Refining a minibinder against a Flavobacteriaceae sulfotransferase

The target was a sulfotransferase family protein from Flavobacteriaceae. Its site lay mainly along the C-terminal helices, where leucine, isoleucine and aromatic side chains formed a nonpolar surface bordered by lysines and arginines.

Target sequence: MSNKQHKVIVVGLPKTGTSTLAVMLRILNYKVTGPDIHYQFQDTSYLEKQFSEYDAFQDYPWCFEWERYINNPEVKCIILHRDFESWWKSFYDSYGNKNDRYLSFSYMKLSKTEANKALFLDYFNRYYNTAHKFTETYPKRALSTTIKTLEWTELCDFLDEKLPKNILGRLVKKPHVNKQNSKTRKTIKFKILNMIKYVLLKILSQKTYLKLGVFLRKNISY

Starting 66-residue binder: GKSPEEELRDTLDDPNMQQVFAAHGFIVASRARGEDPDFEVVADILSKMEPVAPDEALNVLFGFDN

Structure prediction before any mutation:
Amino acid sequence: MSNKQHKVIVVGLPKTGTSTLAVMLRILNYKVTGPDIHYQFQDTSYLEKQFSEYDAFQDYPWCFEWERYINNPEVKCIILHRDFESWWKSFYDSYGNKNDRYLSFSYMKLSKTEANKALFLDYFNRYYNTAHKFTETYPKRALSTTIKTLEWTELCDFLDEKLPKNILGRLVKKPHVNKQNSKTRKTIKFKILNMIKYVLLKILSQKTYLKLGVFLRKNISY
Amino acid sequence: GKSPEEELRDTLDDPNMQQVFAAHGFIVASRARGEDPDFEVVADILSKMEPVAPDEALNVLFGFDN
């Protein structure tokens, strides 16, 4: 199954740069899962199967279920933090009005409204205080960082991985993922690209689709 | 600002969008012939996107949360 010596769980709420980190992990040849919207219709045996089949786990439901796995000594956690105000703006502006509410409701139990912002702050602080306690208990199994400050050397040292090189032998550029917001989503360019994405997902196998994405991000030229 | 027609024209003339359209056309044509698209051809087409905006197109095509 996996050739990696450890499992990586990203302890970071959605909108903390998890998609960028997922791409970075895929560039390092980690088999990454999440978000997994199908979990909302499944039980914990489904998670156990996914845990055995993947190397890294991020976003829904993994960012909420991460404590389930910390007694496994193979597990390393990357705590991906973000300034609350920046997180709230990104979270509030994302997913339209209702779809993200179901994911947030299942764990945060809060509707995404301005009126609830203070309750989201309380949840955000409790989430990261728990992650901080893990870092204090297991400092060699935790990397606490922000996506903006995270560099390849820090990540690769934490994971005992070699620095990723492109076909020219140069360090792969750190990717930048998920800058879509409500205004960007309205552009003709985004609509065309998104429509093409769904065609690719329909036509290509999931394995081929992911492999293509990793290859292209490794080989972007400056 | 831009009219819908101007925005569409700018999109169609964007060199990186032209690479996306070429890869998409190749994939669709391959599947119309009952074939799996050749990974190396698709990768070559998309690798020719200019660095200025390749992350933006790749982020939409191969990113989460769209």
């Amino acid at each position: 199954m996996s050739n990696k010596q450890h499992k990586v769980i990203v302890v970071g709420l959605p909108k903390t740069g998890t998609s960028t980190l997922a791409v970075m992990l895929r560039i390092l040849n980690y088999k990454v899962t999440g978000p997994d919207i199908h979990y909302q219709f499944q039980d914990t045996s489904y998670l156990e199967k996914q845990f055995s089949e993947y190397d890294a786990f991020q976003d829904y439901p993994w960012c909420f279920e991460w404590e389930r796995y910390i007694n496994n000594p193979e597990v390393k956690c990357i705590i991906l933090h973000r300034d609350f105000e920046s997180w709230w703006k990104s979270f509030y502006d994302s997913y339209g009005n209702k779809n993200d509410r179901y994911l947030s409701f299942s764990y945060m139990k809060l509707s995404k409204t301005e009126a609830n912002k203070a309750l989201f702050l309380d949840y955000f602080n409790r989430y990261y205080n728990t992650a901080h306690k893990f870092t204090e208990t297991y400092p060699k199994r935790a990397l606490s960082t922000t996506i903006k400050t995270l560099e390849w050397t820090e990540l690769c040292d934490f994971l005992d991985e070699k620095l990723p090189k492109n076909i020219l032998g140069r360090l792969v550029k750190k990717p930048h993922v998920n800058k879509q917001n409500s205004k960007t989503r309205k552009t003709i360019k985004f609509k065309i690209l998104n429509m093409i994405k769904y065609v690719l997902l329909k036509i290509l196998s999931q394995k081929t689709y992911l492999k293509l994405g990793v290859f292209l991000r490794k080989n972007i030229s400056y | 600002g831009k009219s819908p027609e101007e925005e569409l024209r700018d999109t169609l003339d964007d060199p990186n969008m032209q690479q996306v359209f070429a890869a998409h056309g190749f994939i669709v044509a391959s599947r119309a012939r009952g074939e799996d698209p050749d990974f190396e051809v698709v990768a070559d087409i998309l690798s020719k996107m200019e660095p200025v905006a390749p992350d933006e197109a790749l982020n939409v095509l191969f990113g989460f949360d769209n």

All structures and outcomes here were computed, with no affinity measurement behind them. Each candidate was made from the working design, the best so far, and replaced it only by coming out ahead. Edited residues belonged to the binder, and the residues they touched belonged to the target.

The first candidate had glutamine in place of Thr11, which rested against target Lys189. It came out behind in the prediction and could not be placed reliably on the target, leaving no contacts to explain why.

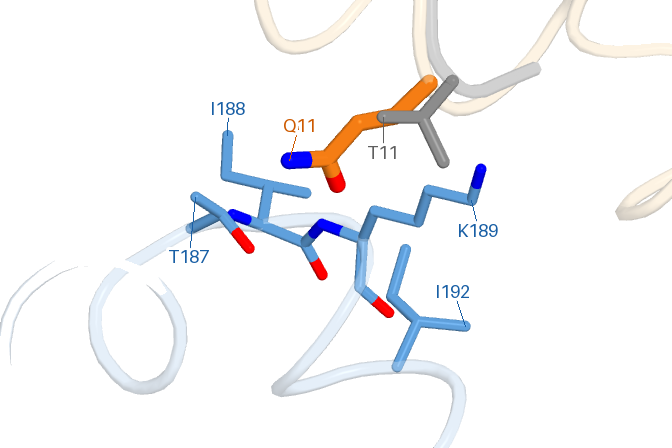
Glutamine (new, orange) in place of Thr11 (old, gray), with target Ile188, Lys189 and Ile192 in blue. Each close-up shows one of several predicted models, with close polar atoms joined by dashes; the description keeps to bonds found in a majority of the models.

Next came lysine in place of Arg31, which touched target Ile203 from helix 2. This candidate came out far ahead in the prediction and became the working design. Lys31 met both Ile203 and Leu204, while binder helix 3 gained contacts with target Thr208, Phe215 and Leu216. Lysine's slimmer tip may have let the helices settle better against this nonpolar surface.

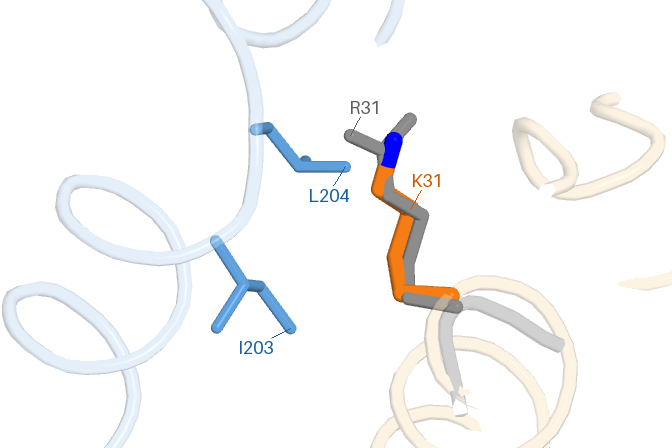
Lysine in place of Arg31, with target Ile203 and Leu204.

Aspartate was tried in place of Asn66, which now touched target Phe190 and hydrogen-bonded to Asn194. The prediction put it far behind. Asp66 left both partners, perhaps because a carboxylate cannot donate a hydrogen bond as an amide can.

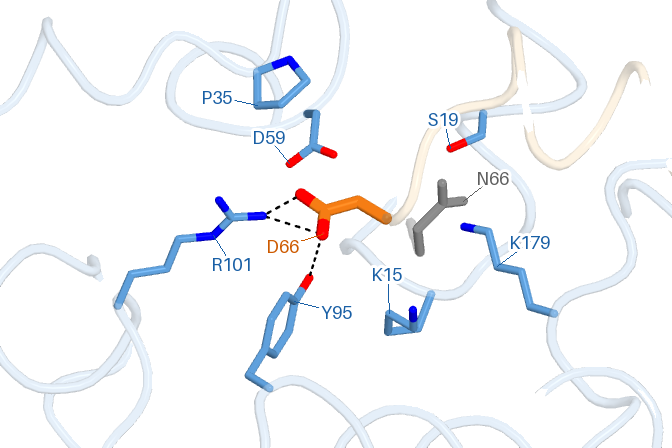
Aspartate in place of Asn66, with target Lys15, Ser19 and Lys179.

Glutamate in place of Asp55 lengthened a helix 4 residue that had no stable partner. It came out far behind in the prediction. Glu55 hydrogen-bonded to the backbone of target His176, but binder helix 2 lost contacts with target Leu200 and Leu204, which may have outweighed the local gain.

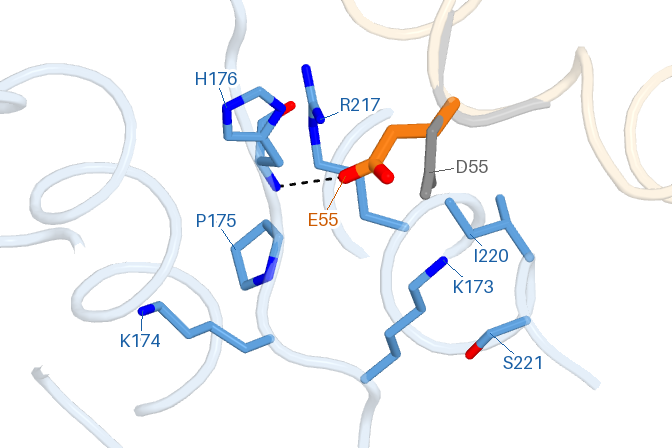
Glutamate in place of Asp55, with target His176 and Ile220.

One candidate combined aspartate in place of Glu7, tyrosine in place of Leu8 and asparagine in place of Asp65. Glu7 and Leu8 had touched target Ile188, and Asp65 had made a backbone hydrogen bond to Arg185. In the prediction it fell far behind. The Ile188 contacts survived, but the Arg185 bond disappeared and the binder shifted, with no single edit identifiable as the cause.

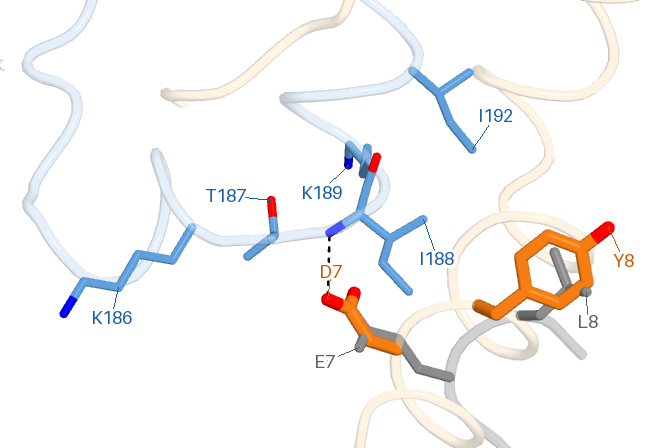
Aspartate in place of Glu7 and tyrosine in place of Leu8, with target Thr187 and Ile188.

Aspartate went in place of Phe64, a tail residue lying against target Ser19, Ala22 and Arg26. This came out behind in the prediction. Asp64 found no lasting partner, so the ring's packing was apparently lost without compensation.

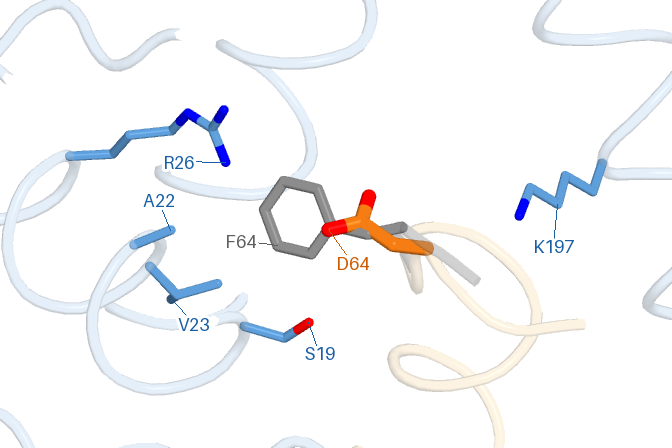
Aspartate in place of Phe64, with target Ser19, Ala22 and Arg26.

Isoleucine in place of Phe62 changed a helix 4 residue seated among target Tyr209, Leu212, Gly213 and Leu216. The candidate came out far behind in the prediction, without a dependable binding arrangement. A shorter, branched side chain probably could not fill the space beside the target glycine as the flat ring had.

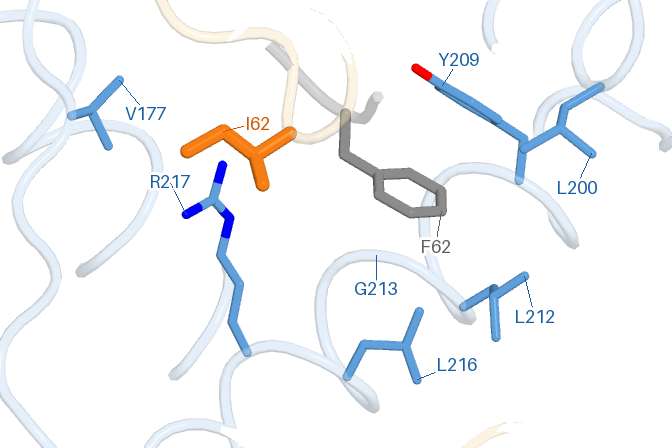
Isoleucine in place of Phe62, with target Tyr209, Leu212, Gly213 and Leu216.

Phenylalanine in place of His24 was then combined with glutamate in place of Asp55 and aspartate in place of Phe64. His24 had touched target Ile196 and Val199, Asp55 nothing consistently, and Phe64 the patch around Arg26. The combination came out far ahead in the prediction, and all three edits entered the working design. Phe24 additionally reached target Leu200, Glu55 bonded to the His176 backbone and touched Tyr222, and Asp64 formed a salt bridge with Arg26. Since the two acidic edits had each lost alone, the more hydrophobic ring may have steadied an arrangement that suited them, although Phe24 was never tested separately.

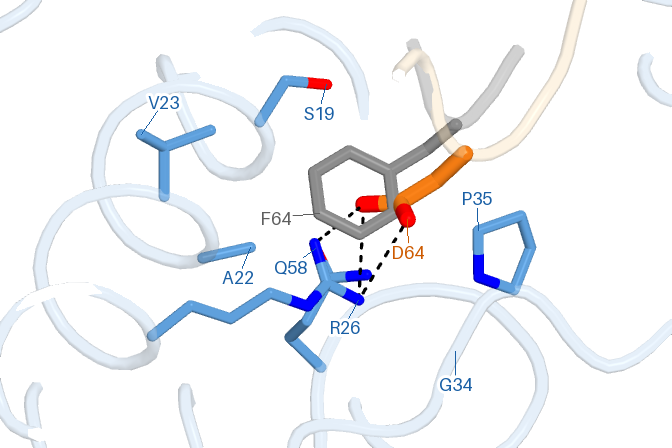
Aspartate in place of Phe64, with target Ala22, Val23 and Arg26.

Lysine was put in place of Ala43, which faced target Phe215 from helix 3. It came out far behind in the prediction. Lys43 kept Phe215 and reached Asn219, but binder Glu40 lost target Ile167. A long, charged side chain may have crowded a spot suited to a methyl group.

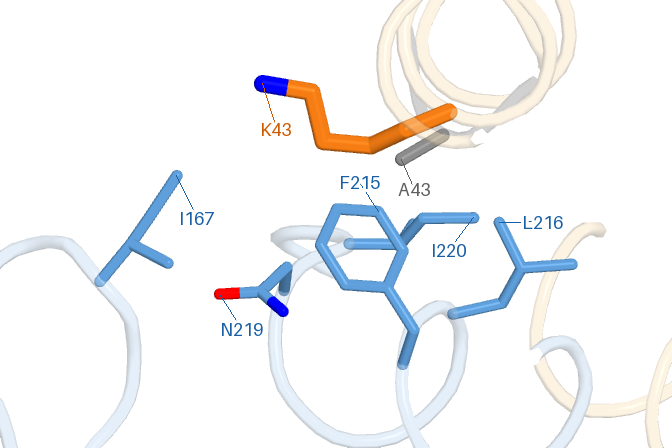
Lysine in place of Ala43, with target Ile167, Phe215 and Asn219.

Isoleucine in place of Val41 enlarged a residue with no persistent target contact. The prediction came out about level, and the working design kept valine. Ile41 also stayed clear of the target, which likely explained the indifference.

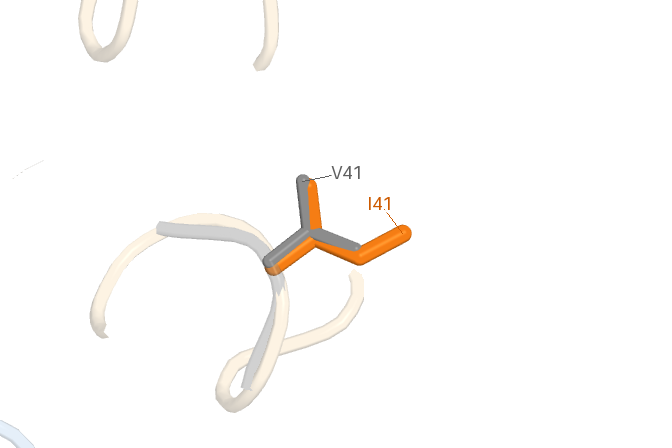
Isoleucine in place of Val41, with no target residue near enough to show.

Another candidate carried aspartate in place of Glu40, glutamate in place of Val52 and aspartate in place of Asn66. Glu40 had touched target Ile167 and Phe215, Val52 had no regular partner, and Asn66 had bonded to Asn194. It came out behind in the prediction. Glu52 and Asp66 formed salt bridges with target Lys173 and Lys98, respectively, but these apparently did not repay the reduced packing at position 40 and the lost hydrogen bond.

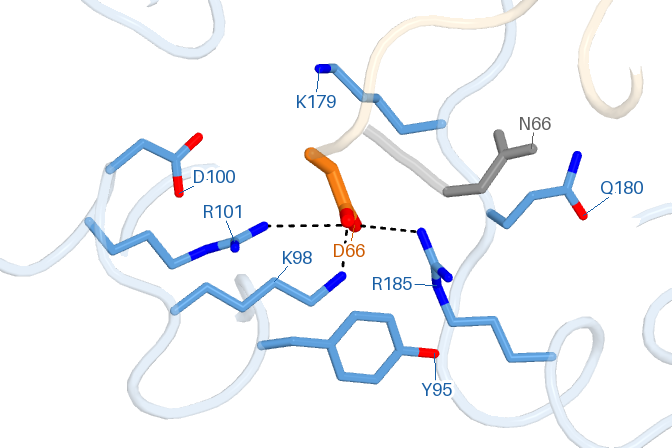
Aspartate in place of Asn66, with target Lys98 and Lys179.

Tyrosines went in place of Glu55, Val60 and Leu61 on helix 4. The glutamate had touched target His176 and Tyr222, while the other two shared Leu193. The prediction placed this candidate far behind. Tyr55 lost the His176 bond, and although Tyr60 and Tyr61 still met Leu193, binder Asn66 lost its bond to target Asn194. Three large rings together may have been too bulky.

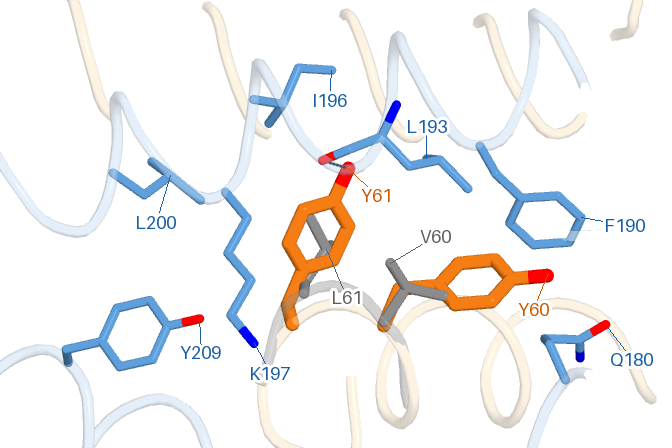
Tyrosines in place of Val60 and Leu61, with target Phe190, Leu193 and Lys197.

Tyrosine in place of Ile27 accompanied valine in place of Phe39 and glutamine in place of Asn66. Ile27 had covered target Leu200 and Leu204, Phe39 had lain against Thr208, Lys211, Leu212 and Phe215, and Asn66 had bonded to Asn194. This set came out far behind in the prediction, and its placement was uncertain. Reshaping two nonpolar contacts at once was a possible cause, but no edit was isolated.

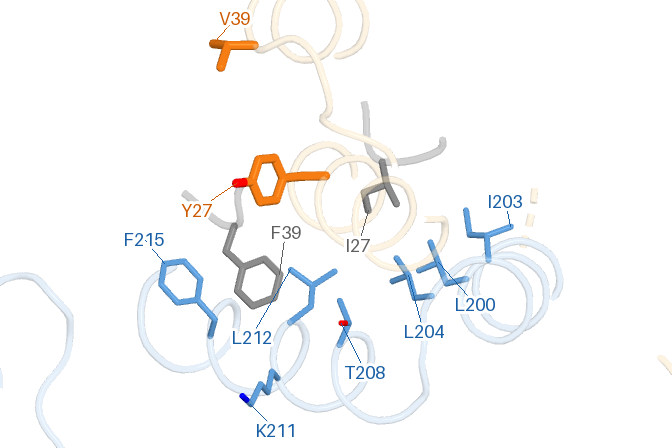
Tyrosine in place of Ile27 and valine in place of Phe39, with target Leu200, Leu204, Leu212 and Phe215.

The next candidate had isoleucine in place of Phe24, glycine in place of Val28 and serine in place of Asp65. Phe24 had spanned target Ile196, Val199 and Leu200, Val28 had grazed Ile203, and Asp65 had held Lys179 and Arg185. It finished far behind in the prediction. Ile24 missed Val199 and Ser65 lost both polar links; glycine may also have loosened helix 2.

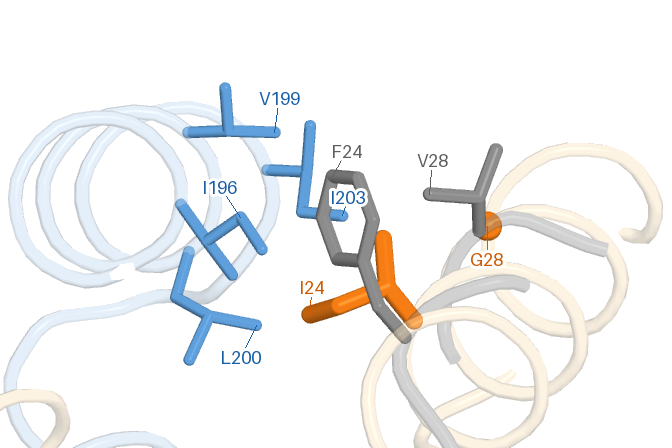
Isoleucine in place of Phe24 and glycine in place of Val28, with target Ile196, Val199, Leu200 and Ile203.

Isoleucine in place of Phe24 was also tried with phenylalanine in place of Val42 and tryptophan in place of Glu55. The old residues' partners included target Val199, Leu212 and Tyr222, respectively. The candidate came out far behind in the prediction. Phe42 kept valine's partners and Trp55 retained the His176 bond, but Ile24 missed Val199 and binder Lys31 left target Ile203 and Leu204. Poorer seating of helix 2 may have contributed.

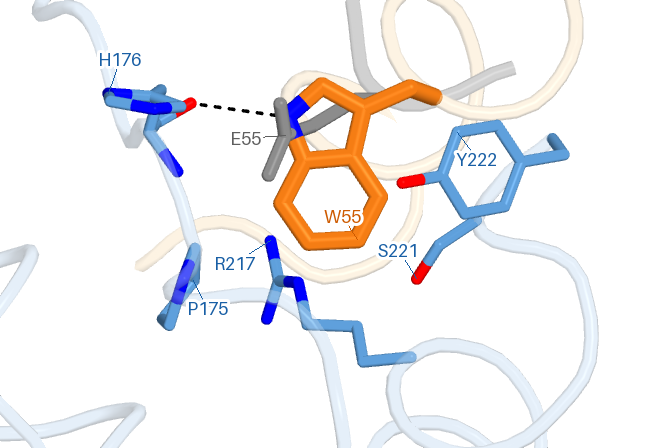
Tryptophan in place of Glu55, with target Pro175, His176 and Arg217.

Arginine in place of Lys31 came with isoleucine in place of Pro54 and aspartate in place of Glu55. Lys31 had touched target Ile203 and Leu204, Pro54 had met Ile220, and Glu55 had bonded to His176. In the prediction this came out far behind. Positions 31 and 54 kept their partners, while Asp55 bonded to Tyr222 instead of His176, a possible but unisolated cost.

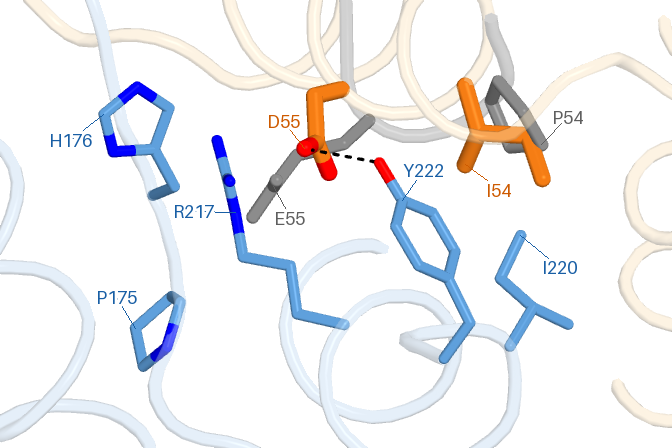
Isoleucine in place of Pro54 and aspartate in place of Glu55, with target His176, Ile220 and Tyr222.

Aspartate in place of Glu55 was then tested alone, shortening the residue that touched target His176 and Tyr222. It came out behind in the prediction. Asp55 only brushed His176, suggesting that glutamate's extra methylene supplied useful reach in this working design.

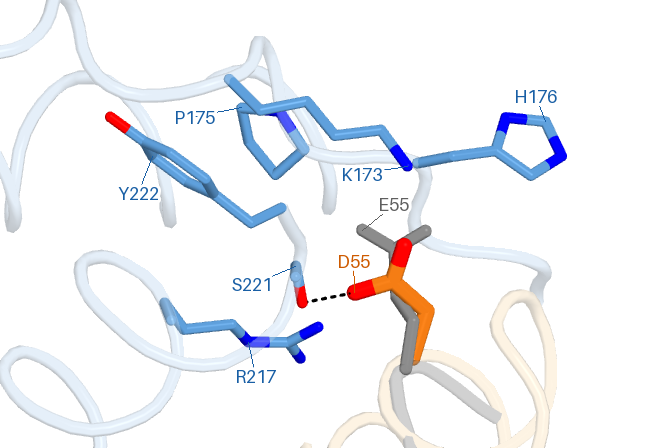
Aspartate in place of Glu55, with target Lys173, His176 and Arg217.

A further candidate had phenylalanine in place of Met17, glutamine in place of Ile27 and asparagine in place of Asp65. Met17 had touched target Lys189 and Leu193, Ile27 had covered Leu200 and Leu204, and Asp65 had paired with Lys179. It came out far behind in the prediction and yielded no trustworthy complex. Added bulk, lost hydrophobicity and lost charge could each have contributed.

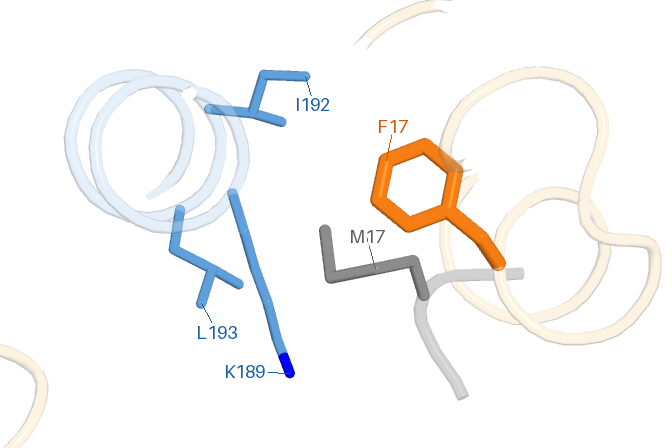
Phenylalanine in place of Met17, with target Lys189, Ile192 and Leu193.

The best design overall carried Phe24, Lys31, Glu55 and Asp64. It came out far ahead of the start in the prediction, with a confidently modelled interface.

Final sequence: GKSPEEELRDTLDDPNMQQVFAAFGFIVASKARGEDPDFEVVADILSKMEPVAPEEALNVLFGDDN

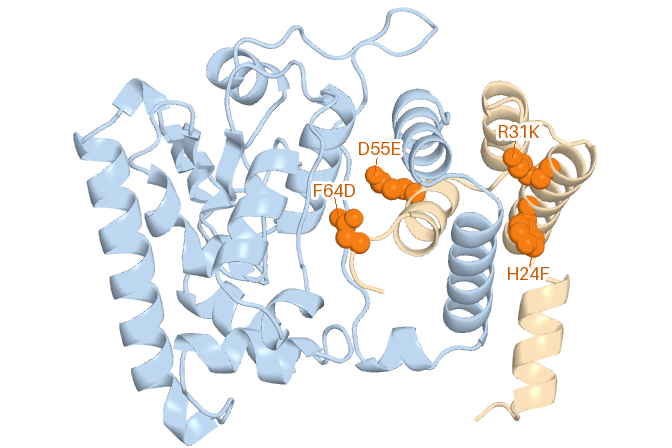
The final complex, with the target pale blue, the binder pale orange and the side chains that differ from the start as orange spheres.

Against this target, the predictions favored a broad, closely fitted nonpolar face. On binder helix 2, aromatic Phe24, aliphatic Ile27 and the long chain of Lys31 covered the target from Ile196 to Leu204. On helix 3, Phe39 and small Ala43 met target Phe215. On helix 4, Leu58, Val60 and Leu61 supplied moderately sized aliphatic groups, and Phe62 set a ring beside target Gly213.

Around that face, the predictions favored binder Glu55 reaching target His176, acids at binder positions 64 and 65 facing target Arg26 and Lys179, and binder Asn66 bonding to target Asn194. Glu55 and Asp64 were favored only when introduced together with Phe24. The predictions argued against removing the ring at binder position 62, putting a long charged residue at 43, loading helix 4 with large rings, or trading established packing and hydrogen bonds for extra salt bridges.